User: The target is UPF0102 protein Rsph17025_0472 from Cereibacter sphaeroides.

Target sequence: MSGEVSHRAGFVAEEAVARIYERADRPVTARRWRGAAGEIDLIARDGAEVIFIEVKKSKSHAAAAARLSRRQMERIYGAASEFLAGEPLGQLTASRFDVALVDGMGRIEIIENAFAA

Starting nanobody, numbered sequentially rather than by an antibody scheme: EVQLVESGGGLVQPGGSLTLSCAASGFTFRKSYFAWYRQAPGKKRELVAGITSDGSAKYADSVKGRFTISRDNAKNSVYLQMNSLRAEDTAVYYCAAKRSYGTIQLFTTYWGQGTLVTVSS

Predicted starting complex, target first:
């Protein structure tokens, strides 16, 4: 799959995930938010809680989950910290990390608090 | 395993006082950030008070001057002293933690199961 086709497929997957959060009364307030340490695919809010969302797309949900790496997570955490520094409560802001898995049929599985344990 | 156990909730009259406690275990307490949140029926969870690892506190405007958050590192406990209670303070109160491990700040917020505070005549 070419880089251009893969990039467009990623954008479509991200918007489908954003709609799920919007319909659940969790407005998406940032897309592809870029910090110095990395980029966050989507940022949603649920009241006072900030939800950082990583969208992973592959042929199946299992294959999409396999694309998560510790190094990628560390970059995302750095970007999340940069984002929180701009919030009124700073690092005290309640937050969580969700992963949205998107298969080849566009079916979405959301894992809330994906790295809590 | 991360555990946060709230206690001290109950029924209290307007103008009364109540102290909530949160016992924490399964992580390094001293380096963690804590907060109290509350959720009234039909509303989203909202911040009440937060406290950093160095003891700096922040409060929601609606509770400033009435509520005090504190921490006791020796007892691995966080407290919320609630004075001059009002009917609108009625809610389930949740202890929340954002733990730190080594030099890595984890951003997942851990939640307790909550303790009910009812302010009613």
């Amino acid at each position: 799959m070419s880089g251009e086709v893969s990039h467009r497929a990623g954008f479509v997957a991200e918007e489908a995930v954003a709609r799920i959060y919007e319909r659940a009364d969790r407005p998406v307030t940032a897309r592809r938010w870029r910090g110095a340490a990395g980029e966050i695919d989507l940022i949603a809010r649920d009241g006072a809680e900030v939800i950082f969302i990583e969208v992973k797309k592959s042929k199946s949900h299992a294959a999409a989950a396999a694309r998560l790496s510790r190094r990628q997570m560390e970059r995302i955490y750095g970007a999340a910290s940069e984002f929180l520094a701009g919030e009124p409560l700073g690092q005290l802001t309640a937050s969580r990390f969700d992963v949205a898995l998107v298969d080849g049929m566009g079916r979405i599985e959301i894992i809330e608090n994906a790295f809590a344990a | 395993e991360v555990q946060l156990v709230e206690s001290g909730g109950g029924l209290v009259q307007p103008g009364g006082s109540l102290t909530l406690s949160c016992a924490a275990s399964g992580f390094t307490f001293r380096k963690s950030y804590f907060a109290w949140y509350r959720q009234a029926p039909g509303k989203k969870r909202e911040l009440v008070a937060g406290i950093t690892s160095d003891g700096s506190a922040k409060y929601a405007d609606s509770v400033k001057g009435r509520f005090t958050i504190s921490r006791d590192n020796a007892k691995n406990s966080v407290y919320l002293q609630m004075n001059s209670l009002r009917a609108e303070d009625t809610a389930v109160y949740y202890c929340a933690a954002k733990r730190s491990y080594g030099t890595i700040q984890l951003f997942t917020t851990y939640w307790g199961q909550g303790t009910l505070v009812t302010v009613s005549s």

Advisor: Every structure and every effect on binding here is a computational prediction, not a measurement.

User: Will Lys58Trp, Phe107Gln and Tyr110Val let the binder engage the target more strongly?

Advisor: No, predicted binding is weaker. In CDR2, Trp58 keeps target Leu89 but loses Leu92 and the hydrogen bond to Pro88's backbone. In CDR3, Gln107 leaves target Tyr77 and hydrogen-bonds to Ser81 and Gln91, while Val110 drops the bond to target Ala116. The new polar contacts apparently fail to cover these losses.

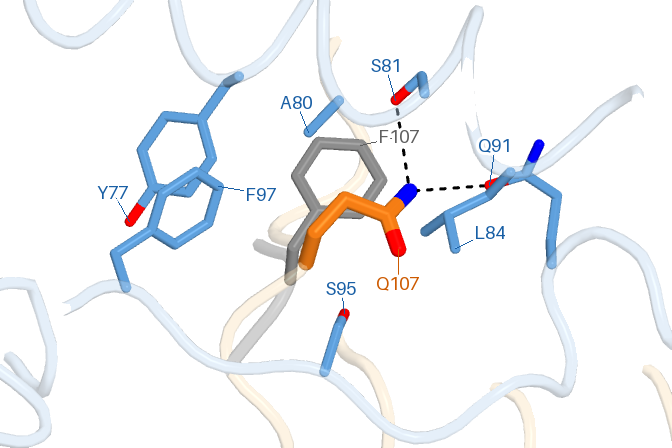
Phe107Gln near target Tyr77, Ser81 and Gln91, with the old side chain gray, the new one orange and target residues blue. Each close-up shows one of several predicted models, with close polar atoms joined by dashes; the description keeps to bonds found in a majority of the models.

User: Would a Lys98Tyr and Thr108Arg variant bind less well than the parent, the best design so far?

Advisor: Yes, it is predicted to bind far less well. The parent's Lys98 hydrogen-bonds to target Ser95 and the backbones of Gln91 and Thr93, while its Thr108 rests against target Ala116. The variant cannot be placed reliably, so contacts cannot show which substitution is responsible.

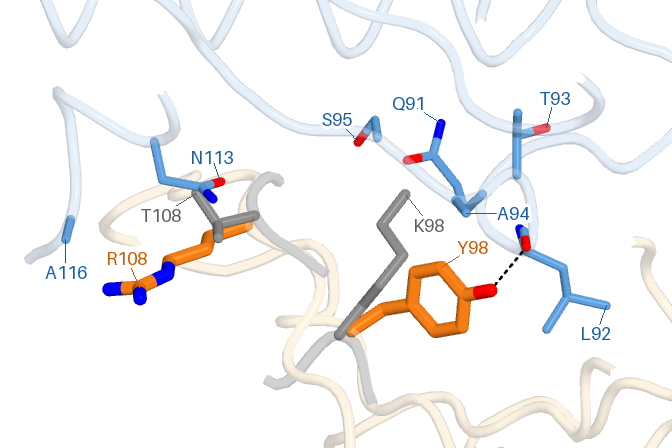
Lys98Tyr and Thr108Arg with target Gln91, Thr93, Ser95 and Ala116.

User: What is the effect of Thr108Ile?

Advisor: Neutral, as modelled. Isoleucine replaces a hydroxyl with more hydrocarbon but still lies against target Ala116. Binder Thr103 now reaches target Tyr77, and binder Ile104 meets target Phe97 and Phe115, without evident benefit. The starting design remains the parent.

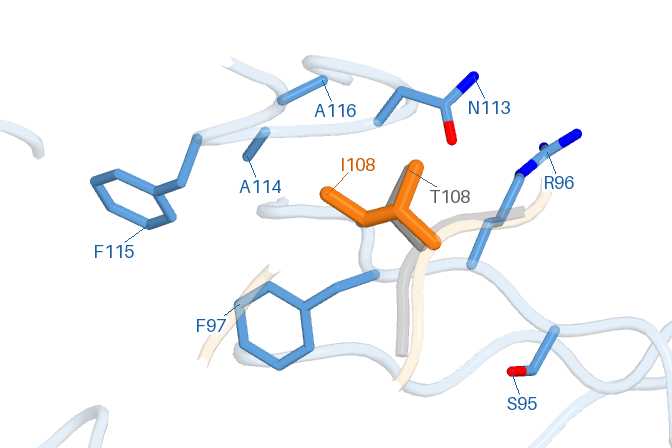
Thr108Ile with target Phe97, Phe115 and Ala116.

User: Suppose Ile51Val goes in. What happens to binding?

Advisor: Predicted binding stays put. This CDR2 position only grazes target Leu92 with either side chain, which probably explains why removing one carbon matters little. Binder Thr109 also loses contact with target Ala94, and the substitution is not kept.

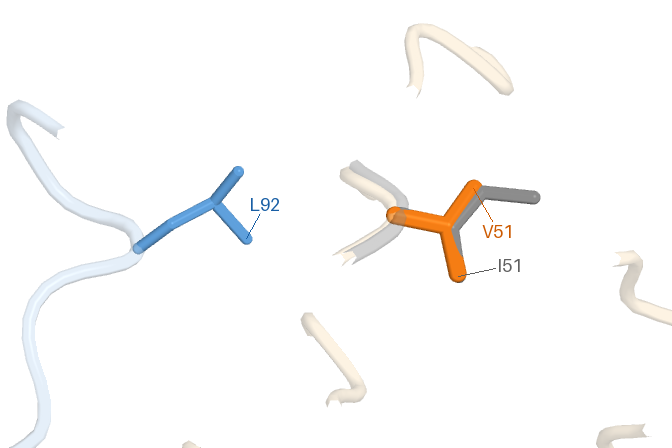
Ile51Val with target Leu92.

User: How do Lys58Trp, Phe107Gln and Tyr110Trp affect the thermodynamic favorability of binding?

Advisor: It is computed to be about the same, so the parent stands. Trp110 keeps the hydrogen bond to target Ala116's backbone and also lies against that residue. Trp58 and Gln107 behave much as in the first round. Only position 110 differs from that variant, suggesting that a large aromatic serves better there than valine.

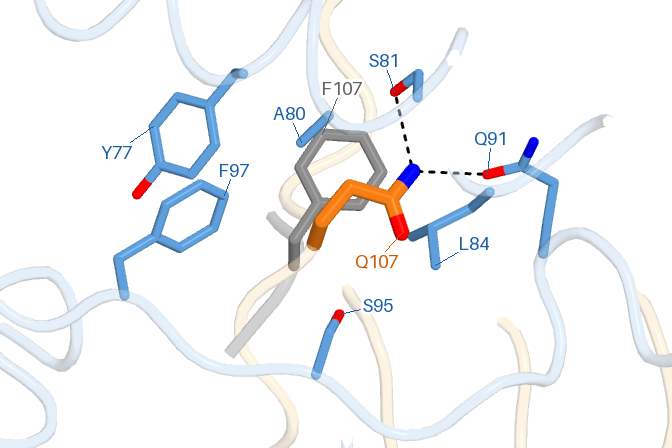
Phe107Gln with target Ala80, Ser81, Leu84 and Gln91.

User: Will Phe107Pro and Thr108Ile make the binder engage more strongly?

Advisor: Yes, far more strongly by prediction, and this becomes the parent. Pro107 keeps target Tyr77 and the backbone hydrogen bond to Ser95, trading Ser81 and Leu84 for Ala80 and Phe97. Ile108 now reaches target Tyr77, Phe97 and Phe115 as well as Ala116, and binder Leu106 joins in against Tyr77.

Thr108Ile alone is neutral, so the gain needs proline, by itself or in partnership. Its compact, rigid ring may shape the loop so that nonpolar neighbors fit this aromatic patch.

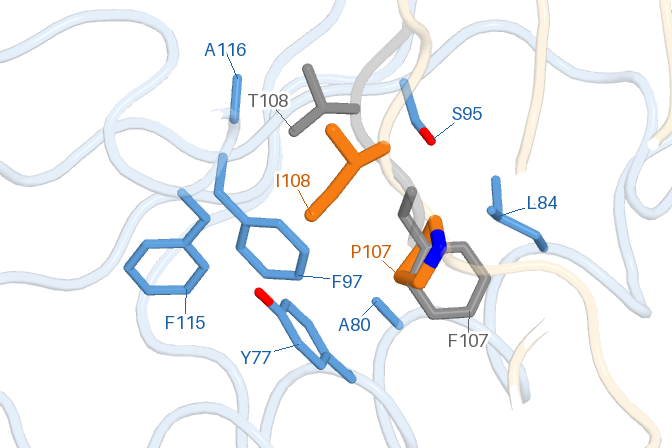
Phe107Pro and Thr108Ile with target Tyr77, Ala80, Phe97 and Phe115.

User: Would an Ile104Leu and Pro107Asn variant bind less well than the parent?

Advisor: Yes, less well in the prediction. Position 104 goes from no stable contact to merely brushing target Tyr77. Asn107 gains target Leu84 and a hydrogen bond to Ser81 but gives up Tyr77 and Ala80. Losing proline's fit is the likelier cause, though this round does not isolate it.

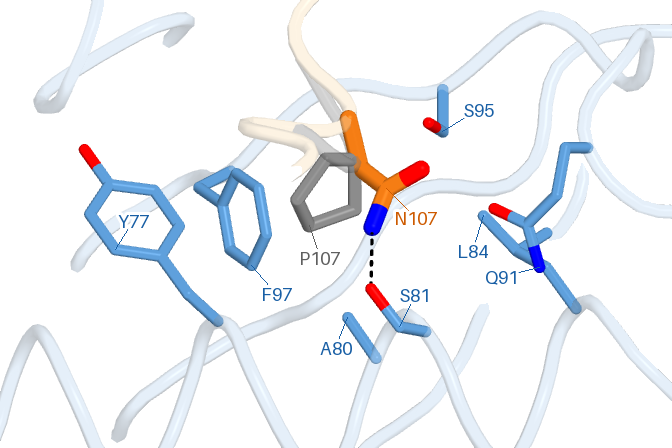
Pro107Asn with target Tyr77, Ala80, Ser81 and Leu84.

User: Briefly, what is the effect of Lys98Trp?

Advisor: Slightly positive, as predicted, and it is carried forward. Tryptophan gives up lysine's hydrogen bonds to target Gln91, Thr93 and Ser95 and leans on Leu92. Binder Tyr37 gains a hydrogen bond to that leucine's backbone, while binder Thr52 and Lys58 lose touch with it. Covering the leucine with a large ring may just outweigh the losses.

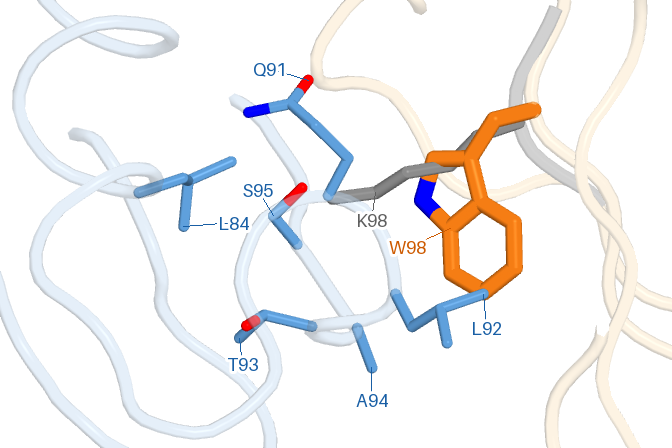
Lys98Trp with target Gln91, Leu92, Thr93 and Ser95.

User: What happens to binding if Ile51Met and Ile108Trp are introduced?

Advisor: Predicted binding falls sharply, and no dependable arrangement of the complex emerges. The parent's Ile108 sits among target Tyr77, Phe97 and Phe115, where tryptophan may be hard to fit without rearrangement. Its Ile51 hardly meets the target, but methionine there could also contribute.

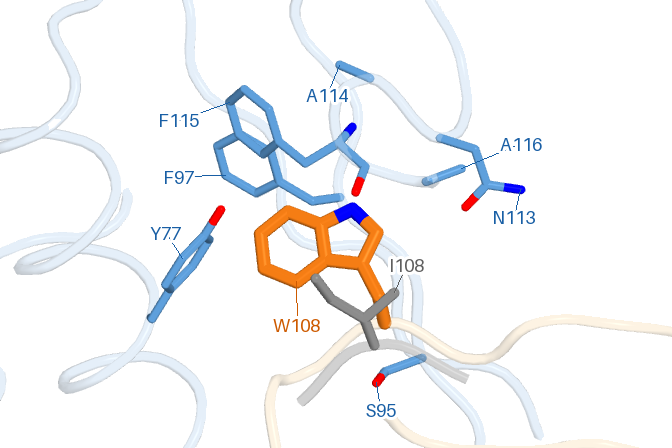
Ile108Trp with target Tyr77, Phe97, Phe115 and Ala116.

User: How does the favorability of binding respond to Lys31Thr and Trp98Lys?

Advisor: It is essentially unaffected in the model, so the parent keeps Trp98. Position 31 in CDR1 makes no lasting contact either way. Lys98 recovers its hydrogen bonds to target Gln91, Thr93 and Ser95, and binder Thr52 and Lys58 return to target Leu92. Lysine and tryptophan look like nearly equivalent ways to hold this target loop.

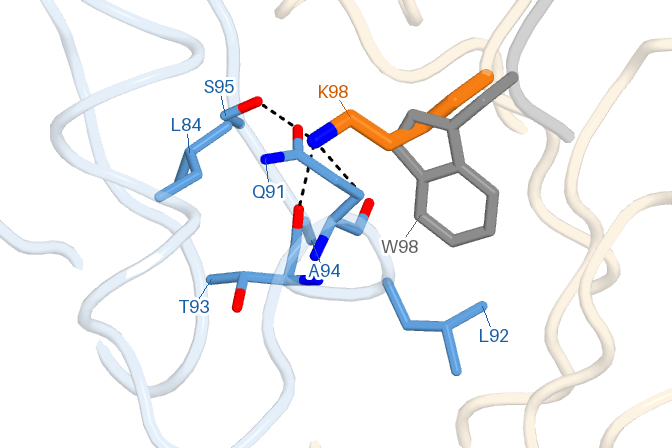
Trp98Lys with target Gln91, Leu92, Thr93 and Ser95.

User: Will Pro107Ala let the binder engage more strongly?

Advisor: No, it is expected to engage less strongly. Alanine retains target Ala80 and the backbone hydrogen bond to Ser95 but no longer reaches Tyr77 or Phe97. This lone substitution suggests that smallness is not enough, and that proline's ring supplies useful packing, rigidity or both.

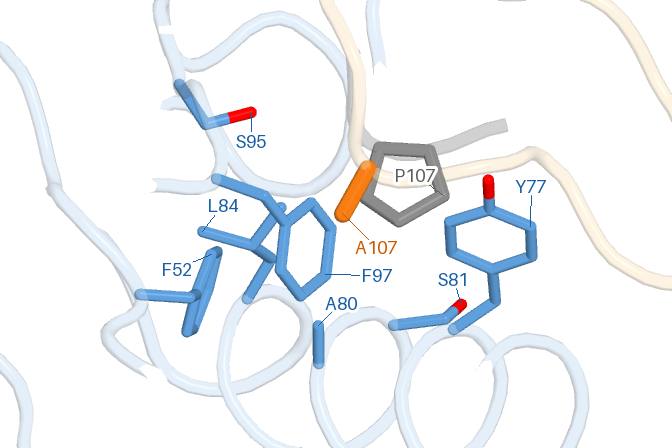
Pro107Ala with target Tyr77, Ala80, Ser95 and Phe97.

User: Would Lys31Thr with Ser53Asp bind less well than the parent?

Advisor: No, about as well by prediction, and neither is kept. Neither position holds the target before or after, so the changes in charge probably fall outside the interface. Gains elsewhere, including a hydrogen bond from binder Tyr33 to target Gln91, make no clear difference.

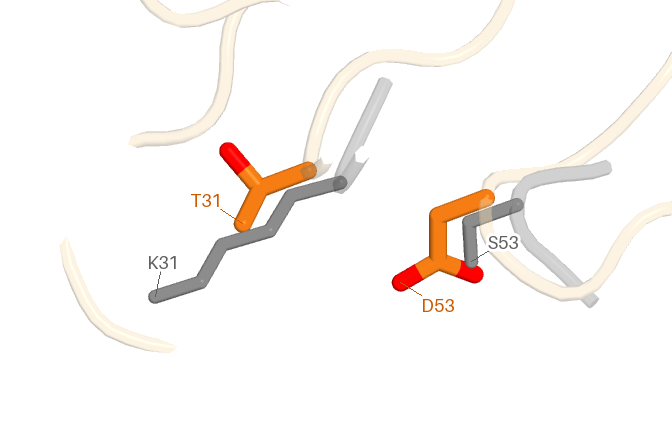
Lys31Thr and Ser53Asp, with no target residue near enough to draw.

User: In short, what is the effect of Gln105Thr and Pro107Gln?

Advisor: Strongly negative, as computed. Position 105 stays marginal, brushing target Tyr77 instead of Ser81 and Gln91. Gln107 adds target Ser81, Leu84 and a hydrogen bond to Gln91 but loses Tyr77, and binder Tyr110 comes off target Ala116. An amide again seems a poor exchange for proline, although Thr105 may share the blame.

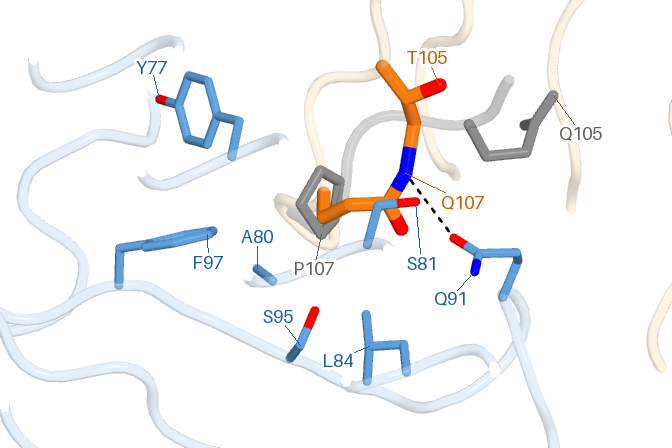
Pro107Gln and Gln105Thr with target Tyr77, Ser81, Leu84 and Gln91.

User: Suppose Trp98Val, Gln105His and Ile108Leu go in together. What happens?

Advisor: Modelled binding decreases greatly. Val98 loses target Leu92, His105 makes no stable contact, and Leu108 keeps only target Phe97. Binder Pro107 also loses its packing against target Tyr77, Ala80 and Phe97. The whole nonpolar cluster seems to loosen, perhaps because leucine branches differently from isoleucine, but the three effects cannot be separated.

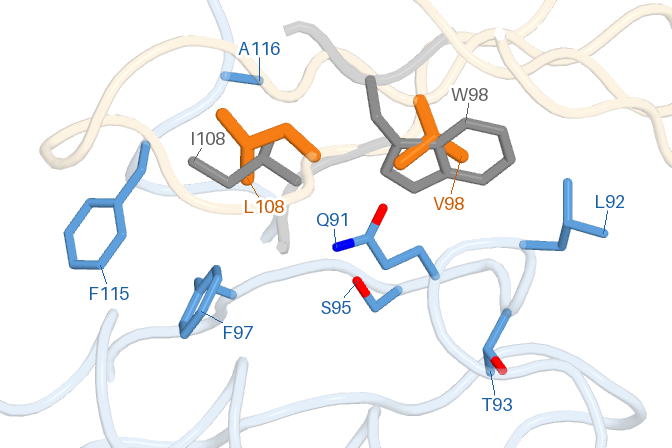
Ile108Leu and Trp98Val with target Leu92, Phe97 and Phe115.

User: How is the favorability of binding affected by Gly55Asp, Trp98Lys and Gln105Ile?

Advisor: It goes up slightly in the prediction, and all three pass into the parent. Ile105 settles against target Gln91, which glutamine only skims. Lys98 trades target Leu92 for its hydrogen bonds to Gln91, Thr93 and Ser95, while position 55 stays off the target. Since restoring lysine alongside Lys31Thr is neutral, Ile105 is a plausible but unproven source of the gain.

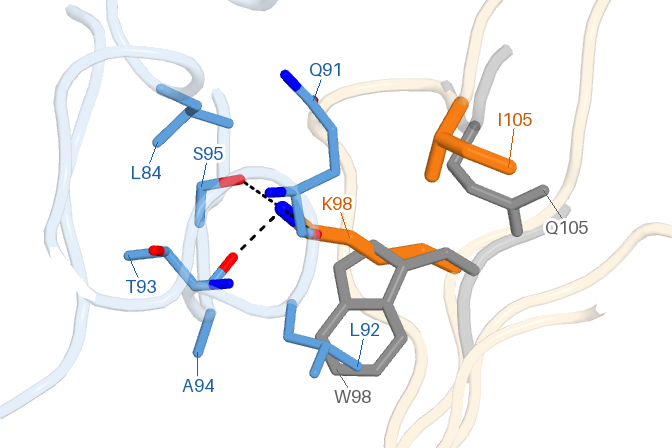
Trp98Lys and Gln105Ile with target Gln91, Leu92, Thr93 and Ser95.

User: Will Gly50Leu and Lys98Met strengthen the binder's hold?

Advisor: No, the predicted hold is far weaker, with no trustworthy placement on the target. Methionine lacks the amino group that lysine uses to bond with target Gln91, Thr93 and Ser95. Leucine adds bulk where binder Gly50 just reaches target Leu92 and might crowd it. Either could be responsible.

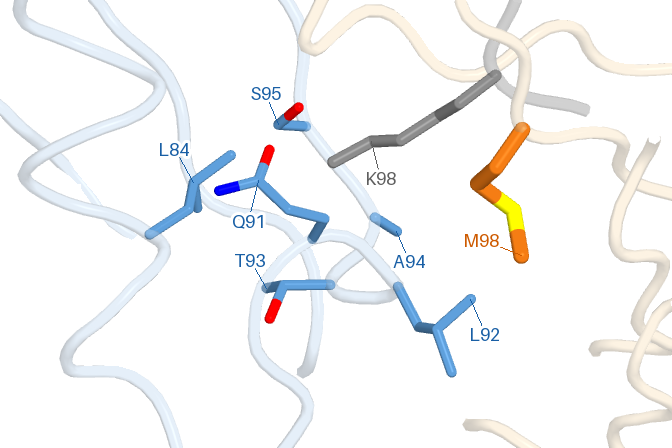
Lys98Met with target Gln91, Thr93 and Ser95.

User: Would a variant with Asp55Gly, Arg99Glu and Ile108Thr bind less well?

Advisor: Yes, far less well, as modelled. Thr108 only grazes target Tyr77, Phe97 and Ala116, where isoleucine packs, and binder Leu106 loses Tyr77 too. Glu99 loses arginine's faint contact with target Ala117, and position 55 remains out of contact. A smaller, polar residue at 108 probably suits the aromatic patch poorly, though the charge reversal at 99 may also matter.

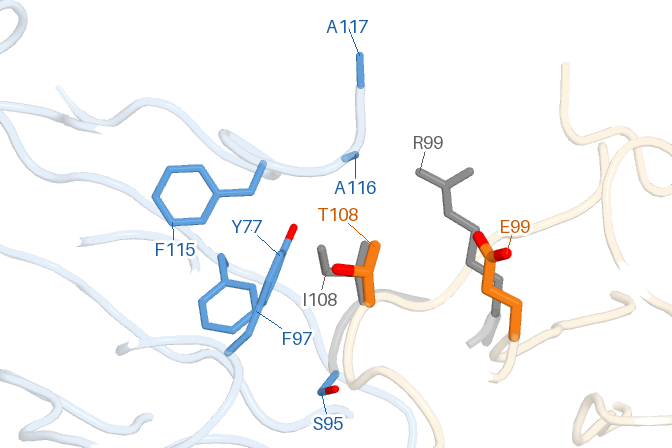
Ile108Thr and Arg99Glu with target Tyr77, Phe97, Ala116 and Ala117.

User: In a word or two, what is the effect of Pro107Phe?

Advisor: Strongly negative, by prediction. Phenylalanine keeps proline's partners and adds target Phe52, Ile76 and Arg96. However, binder Ile108 loses target Tyr77, and binder Lys98 loses its bond to target Ser95. The larger ring may make its contacts at its neighbors' expense, or the loop may miss proline's constraint.

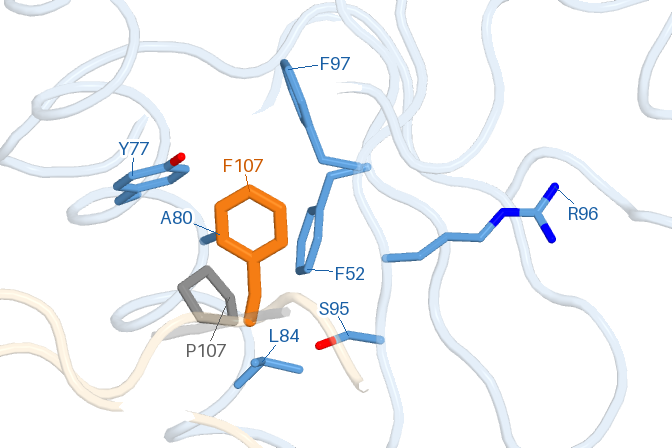
Pro107Phe with target Phe52, Tyr77, Arg96 and Phe97.

User: What happens to binding with Lys98Leu, Tyr101Asp and Ile108Trp?

Advisor: Predicted binding decreases. Leu98 exchanges lysine's hydrogen bonds for contact with target Leu92 and Ala94, and Asp101 newly meets target Gln91. Trp108 leaves target Phe115 and Ala116 and extends toward Phe52 and Met73. Binder Leu106 and Pro107 lose target Tyr77 and Ala80 respectively, suggesting a less suitable loop arrangement, though no single substitution can be blamed.

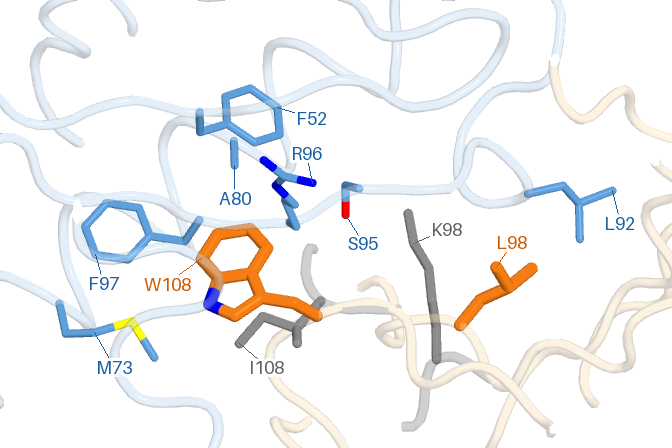
Ile108Trp and Lys98Leu with target Phe52, Met73, Leu92 and Phe97.

User: Which design is best overall?

Advisor: It carries Gly55Asp, Gln105Ile, Phe107Pro and Thr108Ile, and is predicted to bind far better than the start, with a confidently modelled interface.

Its sequence: EVQLVESGGGLVQPGGSLTLSCAASGFTFRKSYFAWYRQAPGKKRELVAGITSDDSAKYADSVKGRFTISRDNAKNSVYLQMNSLRAEDTAVYYCAAKRSYGTIILPITYWGQGTLVTVSS

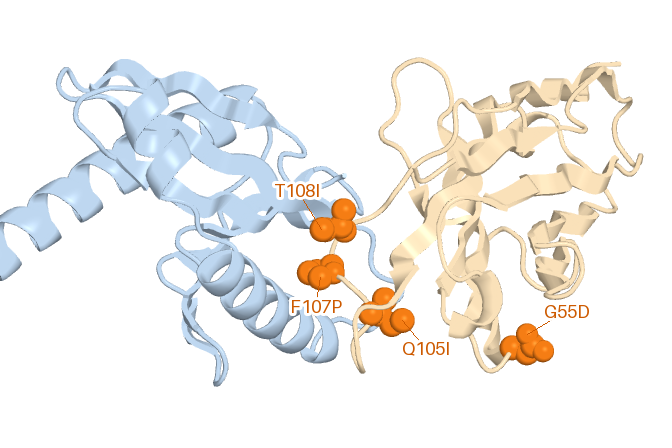
The final complex, with the target pale blue, the binder pale orange and side chains that differ from the start as orange spheres.

User: What does this target want from a binder?

Advisor: The predictions chiefly favor proline at binder position 107 with isoleucine at 108, supported by Leu106. Together they cover target Tyr77, Ala80, Phe97 and Phe115, while the binder backbone at 107 and 109 hydrogen-bonds to target Ser95.

Along target residues 88 to 95, they favor hydrogen-bonding lysine or packing tryptophan at binder position 98, and possibly isoleucine at 105. Binder Tyr33, Tyr37, Leu47, Thr52, Lys58 and Trp111 also line this stretch. An aromatic at 110 appears to suit target Ala116, and binder Lys44 forms salt bridges with target Asp25 and Asp46.

They disfavor replacing Pro107 with alanine or phenylalanine. Variants with amides at 107, or tryptophan, leucine or threonine at 108, also trail the proline and isoleucine pair, though always with other substitutions present. An extra hydrogen bond or a larger side chain is not expected to help if it disturbs that pair's fit.